# Mutating a minibinder against a restriction endonuclease

The target is a restriction endonuclease from Betaproteobacteria.

Target sequence: MAMPNSSEKYDLEIEALNQFADALAGLWGEQRFAFRELRSPPEPDALCTLDGRPLHVEVGHFYGTQSDAKQLLGRQGKSAATAHEMHQSAQVPLDVRLLTPLNRLLADKATKSYHAPRVWLLVRSVFPLWGLADFRAHRADIAVPAKHPFEQIWLLCGPRSAAGLLRLA

Starting binder: MSSSSSSSAALRDRYDKFAIRNGLAFLAELAAAGLLTPDERAELDRLRGVDPDEFSDEDLEAFDRLLRRIKAKAEAQ

The two are predicted to dock like this:
């Protein structure tokens, strides 16, 4: 099963934010970003700092499975894919199958209002077949909506010790 | 020097329990669609019987091989 329980959800978010801080420090050569604490709706998922000033980060995990699509678009248990729909989805080329739910995640996050003055979106991929090179090769097919509430949008992927970063917006 | 030992450390870094769980879920979707060979399906079934937190080095190596084989097949299309 790809879906985390609520304790695992917190662990995933904390891990994502710590990896993001480490990756940004590597990218910038200095520690400008720090994760501070998890928050609850209507605030974004995390309170952080950038150069000592408040910054909120919304976290979205990308799983790369059919369950991921249901989790993002109709996840409250009412819309289940049929066996036929699952078979048709699995026949679609891998890149199309992965990019569709990634673009849905971006679209969903872009339509929401966040109760914070300064918000970044962090998309963290936990799909093991794709790393930074794969996402970079398909950059033109990653559809960031023209209108969104985020100051910056980042994709984080790859192993914990050497996470890859891709600036999406 | 043992390349197997180096490979195991790299695989442990690459695959935490969430990456393993997600990869198995993805492979199960392919199996349901009839896209795995019988040997690939048998290996998937074995790996699905193992708790991701309890994957041995051998389990991680088998998991990585299966994913790499599937990725290679997808890229050859």
């Amino acid at each position: 099963m790809a879906m985390p329980n609520s304790s695992e959800k917190y662990d995933l978010e904390i891990e994502a934010l710590n990896q993001f801080a480490d990756a940004l420090a590597g990218l910038w050569g200095e520690q400008r970003f720090a994760f501070r604490e998890l928050r609850s709706p209507p605030e974004p998922d995390a309170l952080c700092t950038l150069d000592g000033r408040p910054l909120h980060v919304e976290v979205g995990h990308f799983y790369g499975t059919q369950s991921d699509a249901k989790q993002l678009l109709g996840r409250q248990g009412k819309s289940a894919a049929t066996a036929h729909e699952m078979h048709q989805s699995a026949q679609v080329p891998l890149d199309v199958r992965l990019l569709t739910p990634l673009n849905r995640l971006l679209a969903d996050k872009a339509t929401k209002s966040y109760h914070a003055p300064r918000v970044w979106l962090l998309v963290r991929s936990v799909f093991p077949l794709w790393g930074l090179a794969d996402f970079r090769a398909h950059r033109a097919d990653i559809a960031v909506p023209a209108k969104h509430p985020f100051e910056q949008i980042w994709l984080l992927c790859g192993p914990r010790s050497a996470a890859g970063l891709l600036r999406l917006a | 020097m043992s390349s197997s030992s180096s490979s195991s450390a790299a695989l442990r870094d690459r695959y935490d329990k969430f990456a393993i769980r997600n990869g198995l879920a993805f492979l199960a979707e392919l199996a349901a669609a009839g896209l795995l060979t019988p040997d690939e399906r048998a290996e998937l079934d074995r790996l699905r019987g193992v708790d991701p937190d309890e994957f041995s080095d051998e389990d991680l190596e088998a998991f990585d091989r299966l994913l790499r084989r599937i990725k290679a097949k997808a890229e050859a299309q």

All structures and effects on binding here come from computation, not experiment.

## Asn22→Glu

Binder Asn22, in helix 2, hydrogen-bonds to the backbone of target Tyr63 and Val126. Should I prioritize this mutant?

Result: Yes, predicted binding rises greatly, and it becomes the parent. Glu22 hydrogen-bonds to target Gly64 and Thr65 and packs against Tyr63, Val126, Phe127 and Pro128. Its longer reach probably lets it engage both loops more fully.

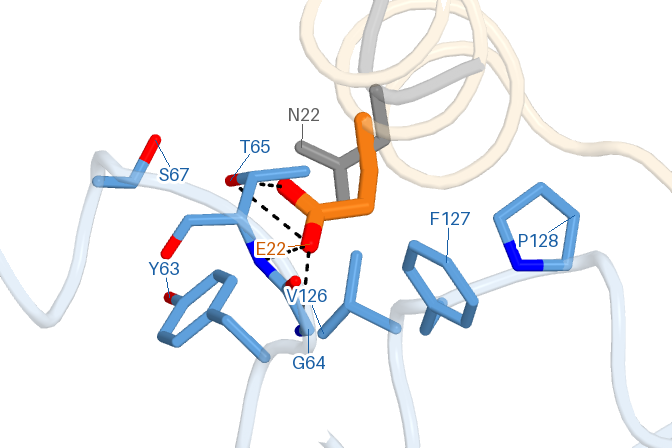
Asn22→Glu near target Tyr63 and Thr65, with the old side chain gray, the new orange and target residues blue. The close-ups each come from a single predicted structure, whose polar contacts are dashed; the text counts only contacts that most of the models share.

## Leu67→Val

Binder Leu67, in helix 4, rests on target Pro128 and Leu129. Is the mutation's effect on affinity positive, negative or null?

Result: Strongly negative in the prediction. Val67 touches only Leu129, and binder Glu22 loses hydrogen bonds. In this parent, shortening the side chain may loosen the fit.

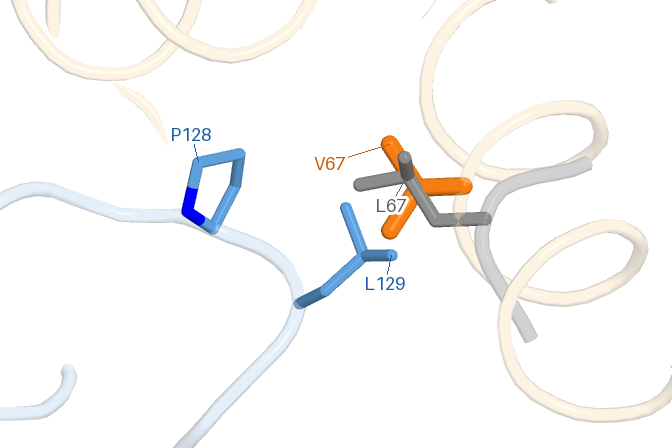
Leu67→Val beside target Pro128 and Leu129.

## Glu22→Tyr

Binder Glu22 links the target loops carrying Thr65 and Val126. Does tyrosine weaken or strengthen binding?

Result: It greatly weakens predicted binding. The binder shifts, and Tyr22 retains only packing against target Tyr63 and Val126. A ring apparently cannot replace the hydrogen-bonding carboxylate.

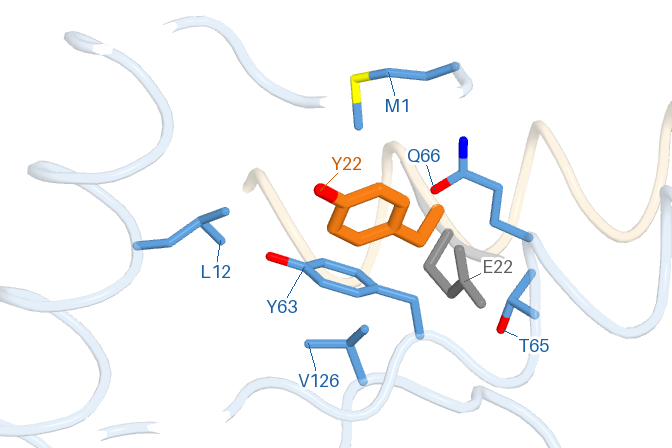
Glu22→Tyr near target Tyr63 and Val126, with the parent overlaid on the new pose.

## Asp16→Leu, Arg21→Glu, Lys71→Pro

Binder Asp16, Arg21 and Lys71 form salt bridges with target Arg124, Glu8 and Asp134, respectively. Does this mutant bind worse than the parent?

Result: Yes, it is predicted to bind far worse, with no reliable placement. Lost charge pairs or a proline disrupting helix 4 could each contribute.

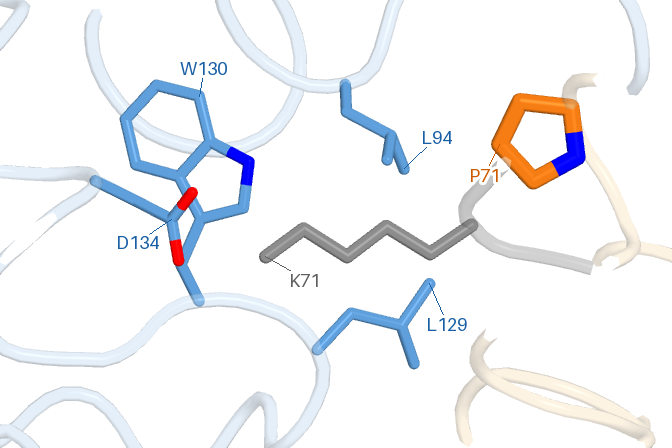
Lys71→Pro near target Leu129 and Asp134, overlaid on the parent's pose.

## Glu29→Met

Binder Glu29, in helix 2, pairs with target Arg97 and hydrogen-bonds to the Gln66 backbone. Should I expect methionine to boost binding?

Result: No, expect a decline. Met29 lies against target Ala69, Leu72 and Arg97, but this packing seemingly cannot repay the lost polar bonds.

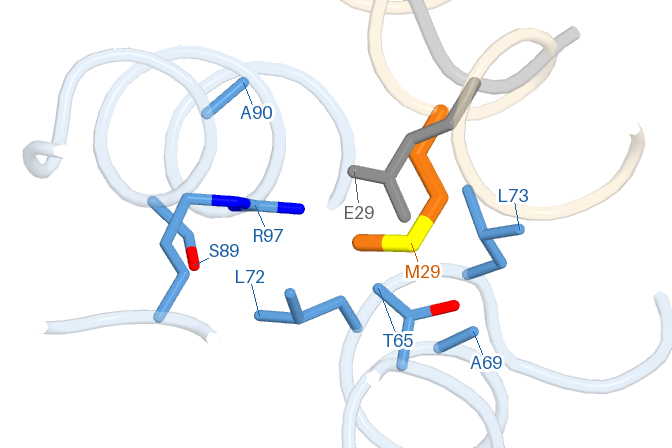
Glu29→Met near target Ala69, Leu72 and Arg97.

## Asp13→Asn, Asp16→Ser, Leu67→Val

Binder Asp13, in helix 1, grazes target Arg160. Binder Asp16, in a loop, pairs with target Arg124 but sits near the like-charged Glu15, while binder Leu67 covers target Pro128 and Leu129. Is this mutant worth prioritizing?

Result: Yes, predicted binding rises, and all three mutations enter the parent. Asn13 packs against Arg160, Ser16 hydrogen-bonds to Glu15, and Val67 now holds both partners. Relieved repulsion may help, though neither aspartate's replacement is isolated. Since valine alone did badly, its effect seems to depend on context.

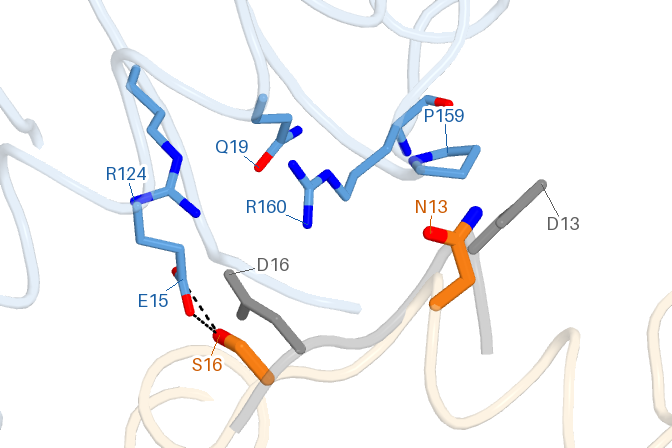
Asp13→Asn and Asp16→Ser near target Arg160, Glu15 and Arg124.

## Leu35→Lys

Binder Leu35, in a loop, brushes target Ala90. Is lysine's effect positive, negative or null?

Result: About null in the prediction, so the parent stays. Lys35 hydrogen-bonds to target Gln91 and the Ala90 backbone, perhaps adding little because water competes at the interface edge.

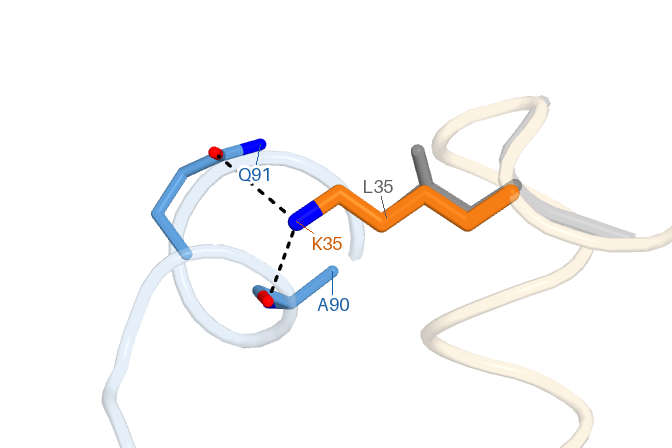
Leu35→Lys beside target Ala90 and Gln91.

## Ser16→Arg, Ala25→Gly, Glu75→Asp

Binder Ser16 bonds to target Glu15, binder Ala25 touches target Thr65, and binder Glu75 lies near target Asp134. Do these mutations weaken or strengthen binding?

Result: They sharply weaken predicted binding. The binder moves, Arg16 and Gly25 find no lasting partners, and Asp75 still faces a like charge. Glycine may also destabilize helix 2.

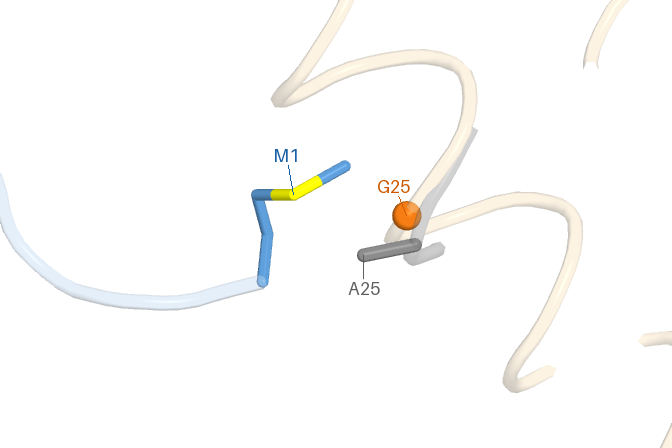
Ala25→Gly with target Met1, the parent overlaid on the new pose.

## Glu22→Val, Phe26→Glu, Glu29→Gln

Along helix 2, binder Glu22 bonds to target Gly64 and Thr65, binder Phe26 nestles among target Leu94, Phe127 and Leu129, and binder Glu29 pairs with target Arg97. Is this mutant a worse binder than the parent?

Result: Yes, far worse by prediction. Val22 keeps its packing but loses the hydrogen bonds. Glu26 takes over the Arg97 salt bridge from neutral Gln29, yet puts charge near target Asp68 and a hydrophobic patch. Any of these could be costly.

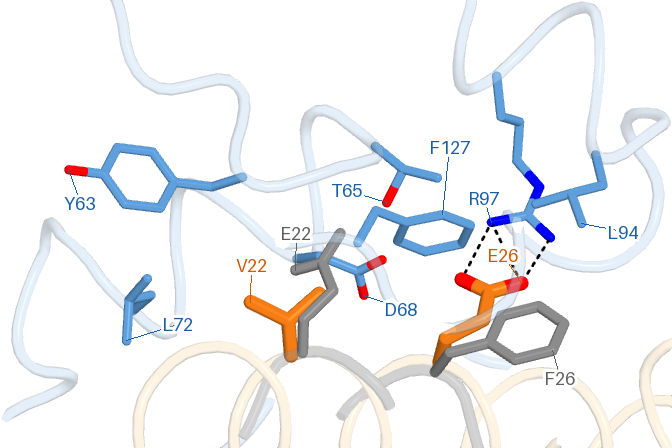
Glu22→Val and Phe26→Glu near target Tyr63, Asp68 and Arg97.

## Arg21→Glu, Phe63→Ile, Glu75→Ala

Binder Arg21 pairs with target Glu8, binder Phe63 leans on target Pro128, and binder Glu75 neighbors target Asp134. Should I expect a boost?

Result: No, expect a steep decline, with no dependable binding mode. Glu21 might repel Glu8, but the mutations' effects cannot be separated.

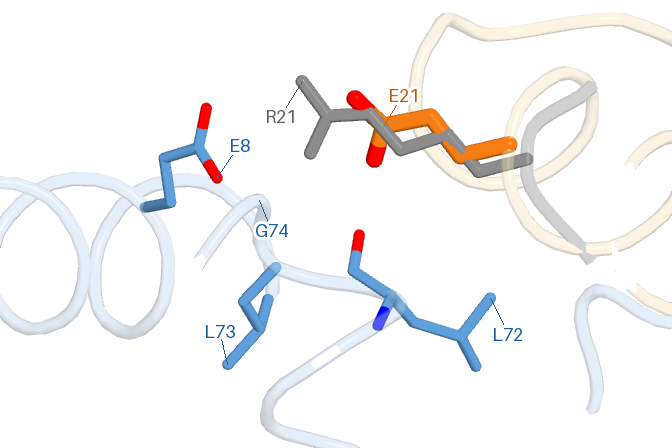
Arg21→Glu near target Glu8 and Leu72, overlaid on the parent's pose.

## Lys17→Phe, Leu35→Asn, Ala74→Gln

Binder Lys17 and Leu35 skim target Asp11 and Ala90, respectively, and binder Ala74 meets target Leu94. Should I prioritize this mutant?

Result: There is no particular reason to, as predicted binding is about unchanged and the parent stays. Phe17 makes no consistent contact, Asn35 remains marginal, and Gln74 still meets Leu94, suggesting tolerant positions.

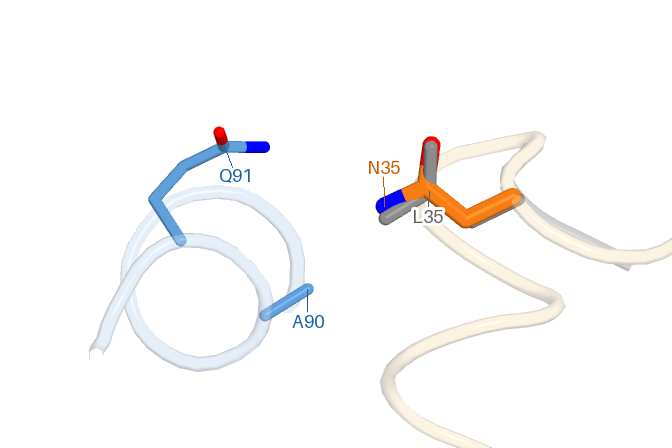
Leu35→Asn beside target Ala90 and Gln91.

## Gly23→Asn

Binder Gly23, in helix 2, just reaches target Pro128. Is asparagine's effect positive, negative or null?

Result: Strongly negative in the prediction, with no trustworthy complex emerging. There may be no room for its side chain beside this target loop.

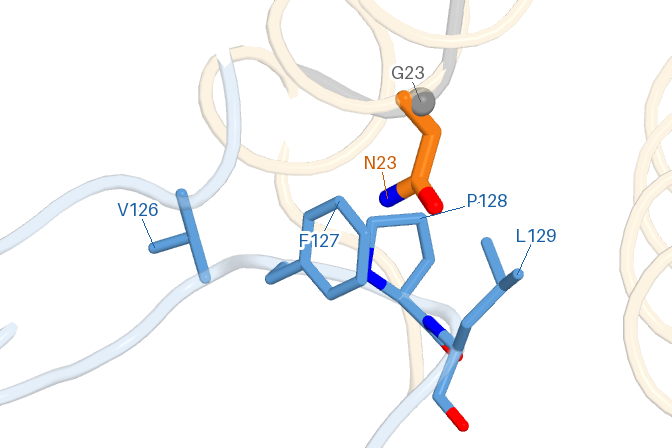
Gly23→Asn near target Pro128, overlaid on the parent's pose.

## Asn13→Asp, Ala32→Gln, Ala33→Leu

Binder Asn13 contacts target Arg160, while binder Ala32 and Ala33 lie near target Met86 and His87. Do these mutations weaken or strengthen binding?

Result: They greatly weaken predicted binding. Asp13 bonds to the Arg160 backbone and both larger residues pack against Met86, but binder Phe18 and Ala19 lose target Val126. Added bulk may pry helix 2 away.

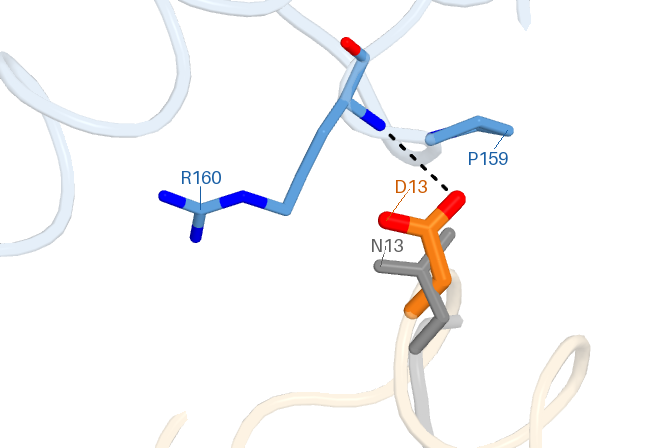
Asn13→Asp beside target Pro159 and Arg160.

## Arg21→Tyr

Binder Arg21 forms a salt bridge with target Glu8 and lies against target Leu72. Does this mutant bind worse than the parent?

Result: Yes, it is predicted to bind worse. Tyr21 holds no stable target contact, suggesting that arginine's charge and reach matter.

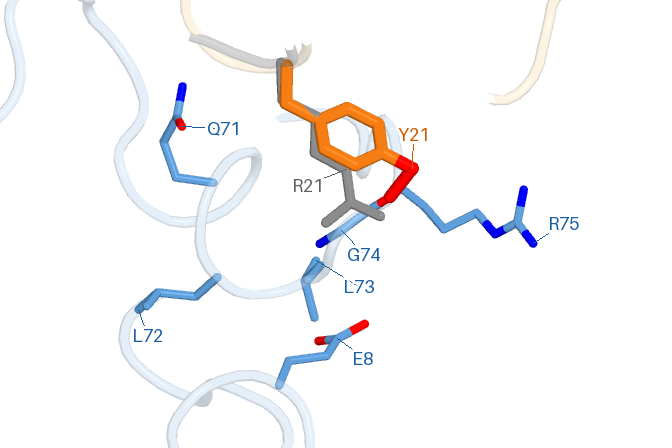
Arg21→Tyr near target Glu8 and Leu72.

## Ala19→Val, Glu22→Trp, Ile70→Val

Binder Ala19 touches target Val126, binder Glu22 bonds to target Gly64 and Thr65, and binder Ile70 grazes target Leu129. Should I expect a boost?

Result: No, expect a large decline. Val19 adds target Pro128 and Val70 stays marginal. Trp22, like tyrosine earlier, retains only target Tyr63 and Val126, making it the likeliest cause, though it is not isolated.

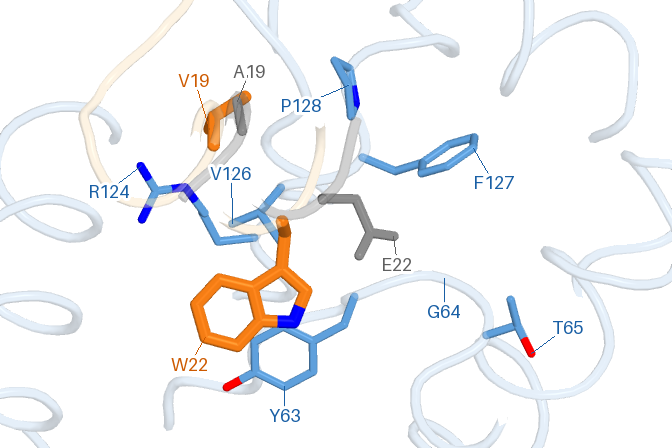
Glu22→Trp and Ala19→Val near target Tyr63, Val126 and Pro128.

## The final design

The best design carries Asp13→Asn, Asp16→Ser, Asn22→Glu and Leu67→Val, and is predicted to bind far better than the starting binder.

Final sequence: MSSSSSSSAALRNRYSKFAIREGLAFLAELAAAGLLTPDERAELDRLRGVDPDEFSDEDLEAFDRLVRRIKAKAEAQ

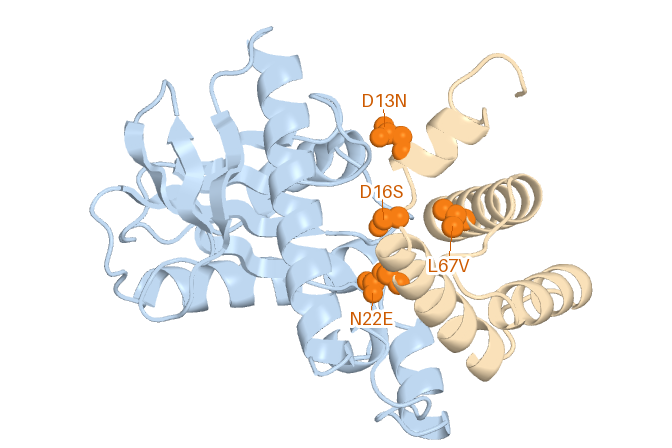
The final complex, with the target pale blue, the binder pale orange and mutated side chains as orange spheres.

## What does this target want?

The predictions favor a binder anchored by helix 2, above all by a glutamate at position 22 that hydrogen-bonds to target Gly64 and Thr65. They also favor Arg21 opposite target Glu8, Glu29 opposite target Arg97, and glycine at 23.

The best model places binder Phe18 against target Leu12 and Val126, and binder Phe26, Phe63 and Val67 against the hydrophobic loop from target Phe127 to Leu129. Binder Lys71 pairs with target Asp134. Neutral polar residues at binder positions 13 and 16 are favored together with Val67, while position 35 appears permissive.

The predictions argue against aromatic rings at binder positions 21 and 22, methionine at 29, and Val67 on its own. Acids at 21 or 26, glycine at 25, bulk at 32 and 33, and proline at 71 also look unfavorable, though these were tested only in combinations.